Student: How can a binder cover a surface where aromatic and aliphatic side chains lie among charged ones, without burying polar groups that then lack a partner? That is the problem posed by this site on a bacterial KGK domain protein.

The target sequence is MKPKFADAEAWEQAQLLLQPAYIRLLDNLRKQLEGSSWKESYRKVDFPIPGYELCLGRGGREIAVNLWDLCFKVCFRAYPPLFADDDAEYVEVEIDTNLFDPETGNVDWQRLDTKAQVRVEEVFARLPKLK

The starting minibinder, 94 residues long, is MEKFKETLEALKEFAKKAFGNEEIYKQLEEKLDKVIKAIDENNLEEVKKTLEEAIDFLMENEGKVPGGKIALENLIILDQTLYFLYEMPEYEFQ

Tutor: It meets the target mainly through its fourth helix, with help from the third. Every structure and outcome here is a computed prediction, with no binding measurement behind it.

Student: The first candidate carries E73→N and F93→M. Binder E73 touches target L26, forms a salt bridge with R30 and hydrogen-bonds to Y42; binder F93 rests on target D7. Would you expect these mutations to loosen the hold?

Tutor: No, the predicted hold is about unchanged. N73 keeps the hydrogen bond without the salt bridge, and M93 grazes target F5 and A6. The bridge seems dispensable here. The starting design remains the incumbent, the best so far, on which each candidate is built.

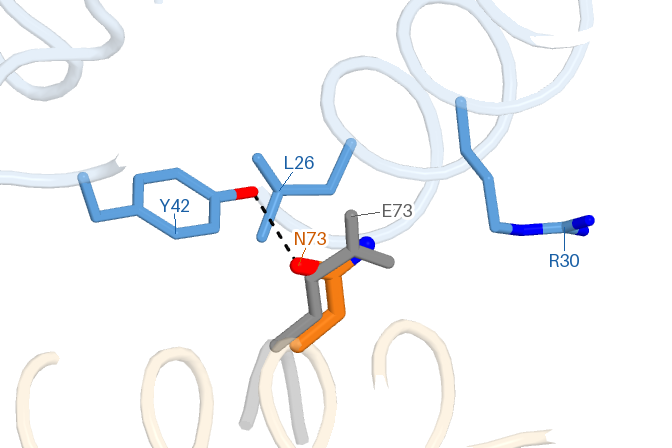
E73→N near target L26, R30 and Y42, with the old side chain gray, the new one orange and target residues blue. Only one of the repeated predictions is pictured each time, with dashes for its possible hydrogen bonds; some don't hold up in repeat predictions, and the text doesn't count them.

Student: Binder Y25, in helix 2, has no lasting target contact, while M59, in helix 3, lies against target Y42, R43, K44 and Y52. Does Y25→F with M59→E help or hurt?

Tutor: It hurts predicted binding. E59 only brushes the two tyrosines. A carboxylate probably suits their rings less well than methionine, although Y25→F could also contribute.

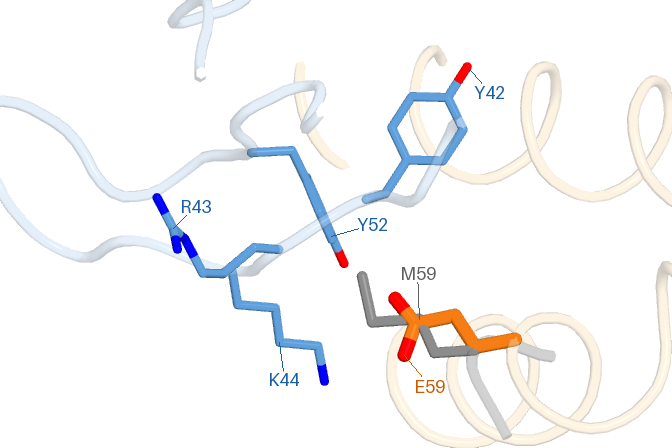
M59→E beside target Y42, R43, K44 and Y52.

Student: In helix 4, binder I76 sits on target Y42 and Y52, and binder E90 on target W11. Say whether I76→K with E90→R raises binding.

Tutor: It doesn't; predicted binding falls sharply. No reliable bound arrangement emerges, so there are no new contacts to read. Burying a lysine charge against the tyrosines is a plausible cause, but the two mutations cannot be separated.

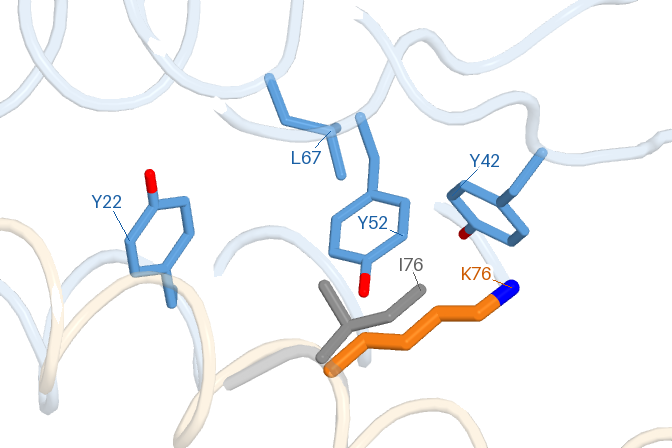
I76→K among target Y22, Y42, Y52 and L67.

Student: Next come M59→I, at that tyrosine patch, and T81→V, where the helix 4 threonine skims target Q19. Compared with the incumbent, has binding improved?

Tutor: Yes, predicted binding has improved, and both mutations are carried forward. I59 narrows its contacts to target Y52, V81 settles against target Q19, and binder Q80 gains a hydrogen bond to target Y22, while binder D56 loses its salt bridge to target K44. Compact nonpolar side chains may seat the helices better, though neither earns the credit alone.

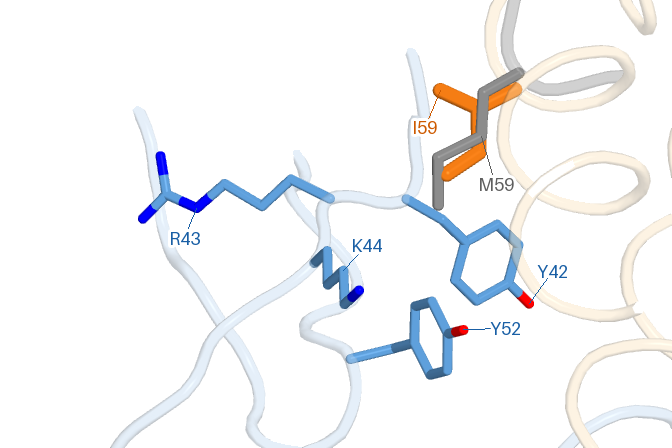
M59→I with target Y42, R43, K44 and Y52.

Student: Can V81→A, which trims the valine lying on target Q19, be regarded as beneficial?

Tutor: No, it is predicted to be detrimental. Alanine scarcely reaches Q19, and the hydrogen bond from binder Q80 to target Y22 disappears as salt bridges rearrange elsewhere. This single mutation suggests that valine's bulk supports the local fit.

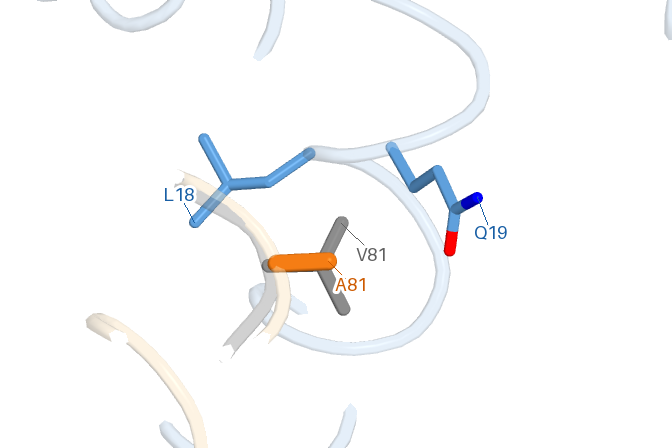
V81→A next to target L18 and Q19.

Student: Binder L72, in helix 4, leans on target Y42. Would you expect L72→P to loosen the hold?

Tutor: Yes, the modelled hold loosens. Proline makes no stable contact, and the binder shifts, bringing its K3 and T7 to target Q15 while its I55 leaves target Y52. Proline lacks the backbone NH needed for helical hydrogen bonding, so it probably distorts the helix.

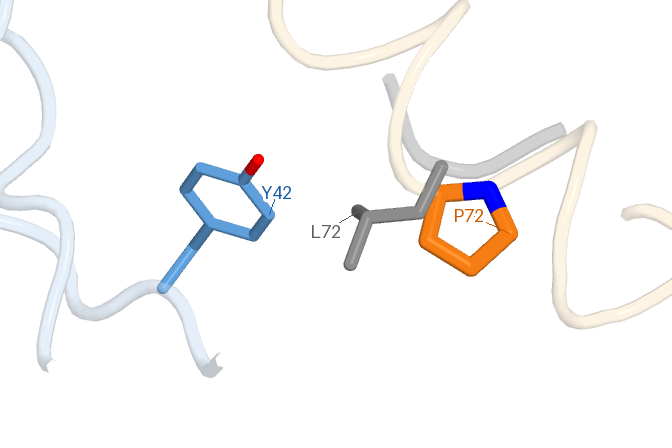
L72→P beside target Y42.

Student: Binder Q80 hydrogen-bonds to target Y22 and W68. One turn along, binder F84 contacts target F5, W11, A14, Q15 and L18. Does Q80→F with F84→P help or hurt?

Tutor: It hurts badly in the prediction. F80 touches target L18, Y22, W68 and C71 but makes no hydrogen bonds, and P84 loses the phenylalanine's contacts. An emptied pocket, a strained helix and unpartnered polar groups could all contribute.

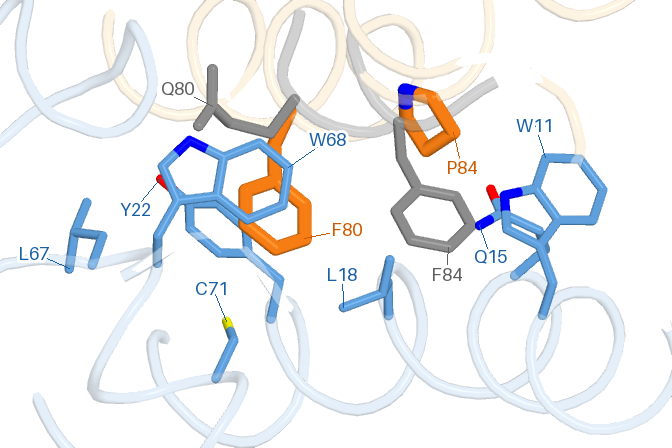
Q80→F and F84→P amid target W11, Q15, L18, Y22, W68 and C71.

Student: Binder D56, in helix 3, now has no persistent contact, and E92, in the tail, just grazes target K4 and F5. Say whether D56→E with E92→A raises binding.

Tutor: It does, by prediction, and this becomes the incumbent. A92 nestles against target F5 and their backbones form a hydrogen bond, while binder P89 reaches target W11. E56 still finds no steady partner. A small, uncharged residue may let the tail lie closer, though its effect is not isolated.

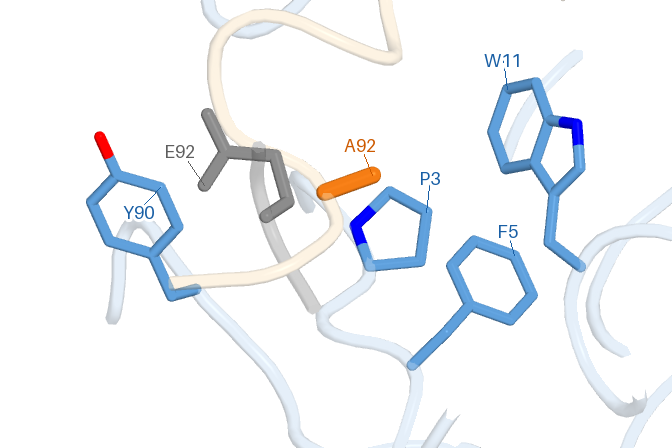
E92→A near target P3, F5, W11 and Y90.

Student: In helix 4, binder I77 touches target Q19, Y22, I23 and L26, and binder M88 touches target P3 and W68. Does the version with I77→L and M88→V improve on the incumbent?

Tutor: No, computed binding is on a par, so the incumbent stays. L77 keeps target Q19 and Y22, while V88 makes only glancing contact. Other contacts shift, with binder I76 reaching target Y22, which may offset the losses.

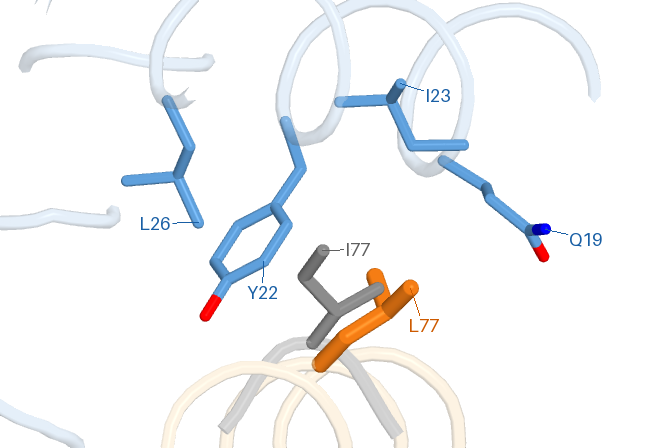
I77→L with target Q19, Y22, I23 and L26.

Student: Now Q80→F, replacing the partner of target Y22 and W68, comes with Y91→D. Binder Y91 lies against target K2 and Y90 and has a backbone hydrogen bond to K4. Can this pair be regarded as beneficial?

Tutor: No, it is predicted to be strongly detrimental. D91 forms a salt bridge with target K2, and F80 again exchanges hydrogen bonds for nonpolar contact. Both candidates with F80 fare much worse, which casts suspicion on it, although each carries another mutation.

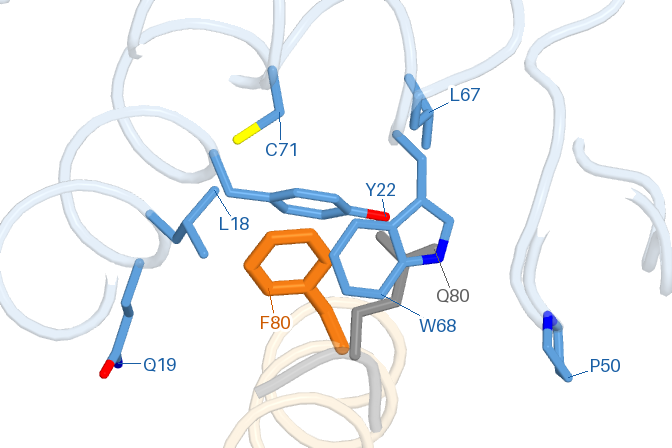
Q80→F among target L18, Y22, L67, W68 and C71.

Student: In the incumbent, V81 rests on target L18, and binder A92 on target F5. Would you expect V81→S with A92→E to loosen the hold?

Tutor: Yes, the predicted hold loosens greatly. S81 hardly reaches target Q19, E92 loses the backbone bond to target F5, and binder Y91 lets go of target K2 and K4. That fits a need for nonpolar bulk at 81 and a small residue at 92, without showing which matters more.

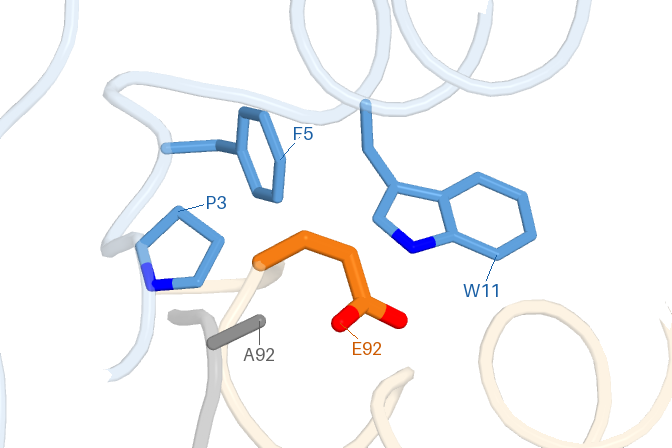
A92→E beside target P3, F5 and W11.

Student: Binder T7, in helix 1, has no regular contact with the target. Does T7→E help or hurt?

Tutor: Neither, in the prediction, and it is not kept. E7 gains a hydrogen bond to target Q19. Such a bond may do little more than replace those both groups make with water.

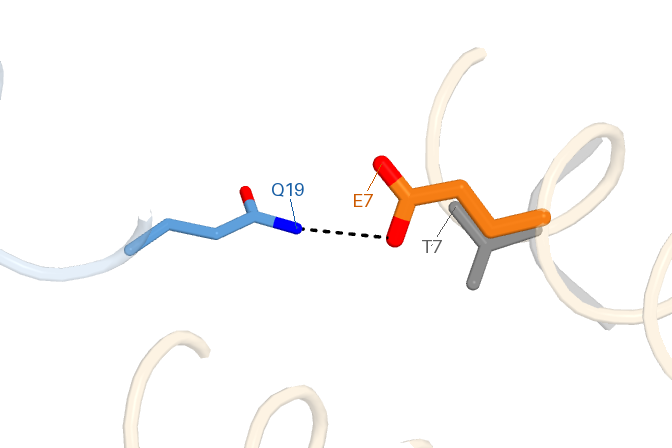
T7→E near target Q19.

Student: Binder I55, in helix 3, contacts target Y52, and binder L72 contacts target Y42. Say whether I55→Y with L72→Y raises binding.

Tutor: It doesn't; it lowers predicted binding. Each new tyrosine keeps its predecessor's partner, but binder I59 loses contact with both target rings. The larger side chains may crowd it away.

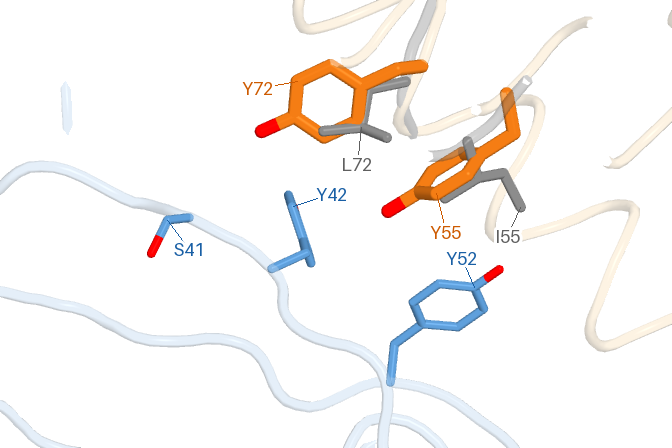
I55→Y and L72→Y with target S41, Y42 and Y52.

Student: Take Q80→H alone, where the glutamine touches and hydrogen-bonds to target Y22 and W68. Compared with the incumbent, has binding improved?

Tutor: Yes, modelled binding has improved, giving a new incumbent. H80 hydrogen-bonds to target Y22 and the backbone of Y52, and fits against Y22, G51, L67 and W68. Binder D79 also meets target Y52. Histidine offers a flat ring with polar nitrogens, so it probably combines packing and hydrogen bonding in a way phenylalanine cannot.

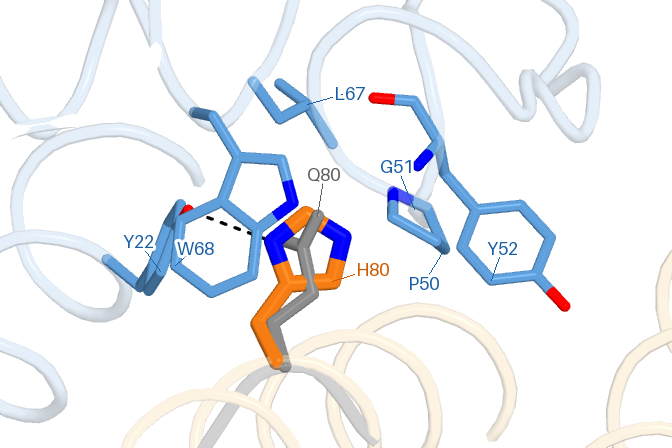
Q80→H among target Y22, G51, Y52, L67 and W68.

Student: Binder I59 now spans target Y42 and Y52, while binder Y83, in helix 4, covers target I49, P50 and W68. Can I59→L with Y83→W be regarded as beneficial?

Tutor: No, the computed effect is detrimental. W83 keeps the same partners, but L59 loses target Y52, and binder Y91 loses its backbone bond to target K4. Leucine's different branching or tryptophan's size may disturb the fit; the contacts cannot say which.

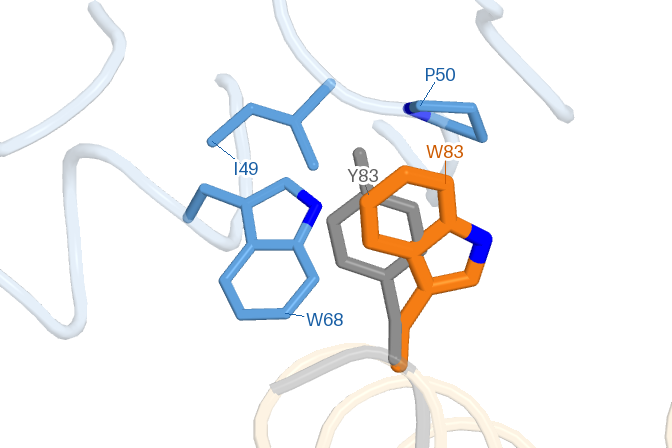
Y83→W beside target I49, P50 and W68.

Student: Binder V47, in helix 3, has no sustained target contact, and H80 bonds to target Y22 and the Y52 backbone. Would you expect V47→I with H80→Q to loosen the hold?

Tutor: Yes, it is predicted to loosen. Q80 hydrogen-bonds to target W68 but gives up both of histidine's bonds and its contacts with target G51 and L67. The reversal is the likely cause, given the earlier comparison of these two residues alone.

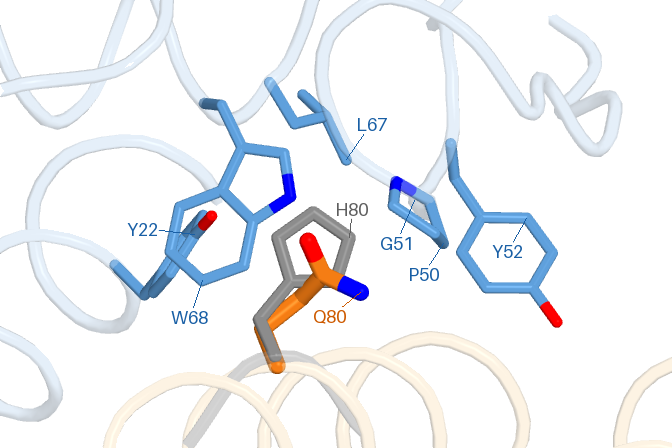
H80→Q with target Y22, G51, Y52, L67 and W68.

Student: Binder K69, in helix 4, forms a salt bridge with target E40. Does K69→R, together with H80→Q in the pocket by target Y22, help or hurt?

Tutor: It hurts predicted binding. R69 keeps the bridge and adds contact with target Y42, while Q80 bonds to target Y22 and W68. Since the Y22 bond survives, histidine's advantage may lie in its broader packing and its bond to the target backbone. Arginine's own effect is unresolved.

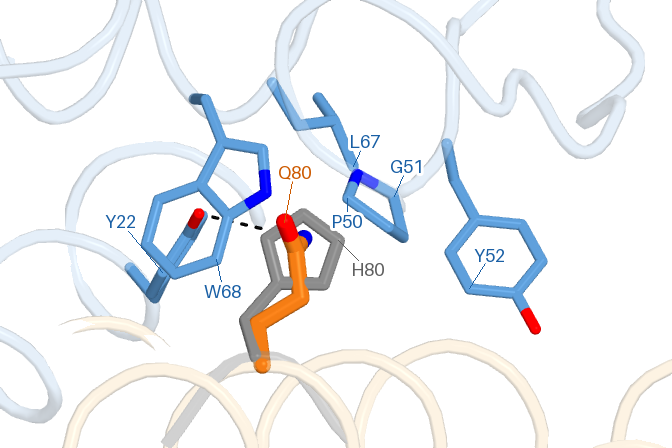
H80→Q amid target Y22, P50, G51, Y52, L67 and W68.

Student: Binder E56 only brushes target K44 and Y52, and binder I59 lies on target Y42 and Y52. Say whether E56→N with I59→F raises binding.

Tutor: It doesn't; predicted binding is essentially flat, and the incumbent stays. N56 has no stable partner, while F59 covers both tyrosines. Binder L72 loses target Y42 and binder K69 its salt bridge, so the ring seems to be accommodated without net gain.

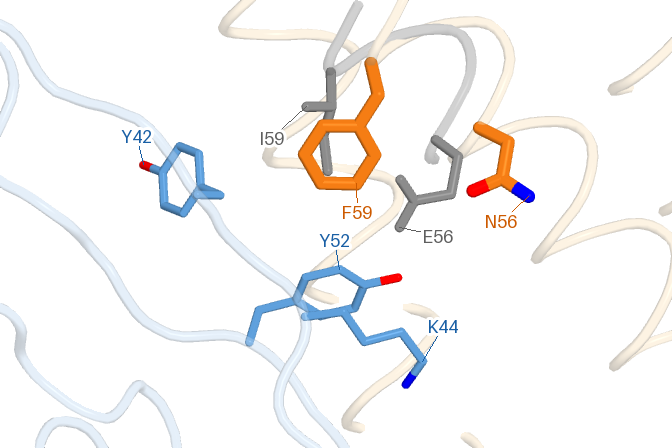
I59→F and E56→N near target Y42, K44 and Y52.

Student: Which design comes out best overall?

Tutor: The one carrying D56→E, M59→I, Q80→H, T81→V and E92→A. It is predicted to bind far better than the start, with a confidently modelled interface.

Its sequence is MEKFKETLEALKEFAKKAFGNEEIYKQLEEKLDKVIKAIDENNLEEVKKTLEEAIEFLIENEGKVPGGKIALENLIILDHVLYFLYEMPEYAFQ

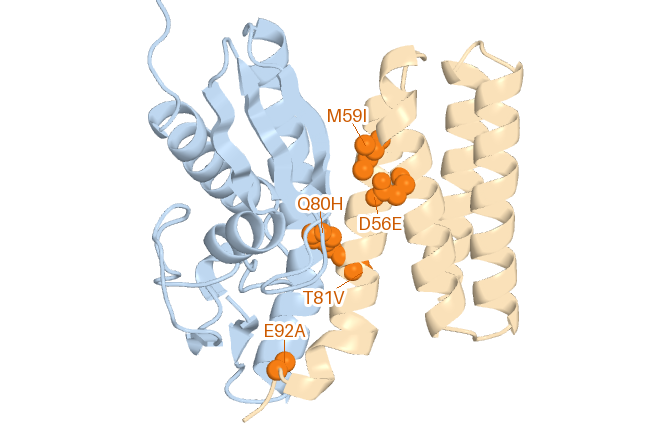
The whole final complex, with the target pale blue, the binder pale orange and side chains that differ from the start as orange spheres.

Student: What does this target want from a binder?

Tutor: The predictions favor an unbroken fourth helix with a largely nonpolar face. Its L72 and I76, joined by I55 and I59 from helix 3, cover target Y42 and Y52. Binder I77, Y83 and F84 extend that face over target Y22, P50 and W11, respectively. The clearest preferences, from single mutations, are histidine over glutamine at binder position 80, where it both packs and hydrogen-bonds, and valine over alanine at 81. Paired mutations also point to a nonpolar residue at 59 and a small one at 92, which lets the tail pair with the target's backbone.

They disfavor proline in helix 4 and, less certainly, charge at binder positions 59 and 76, phenylalanine at 80, and tyrosines at 55 and 72 together. Adding a hydrogen bond from position 7 or dropping the salt bridge from 73 comes with little change, so the predictions put close nonpolar fit first, with polar groups placed where the pocket offers them partners.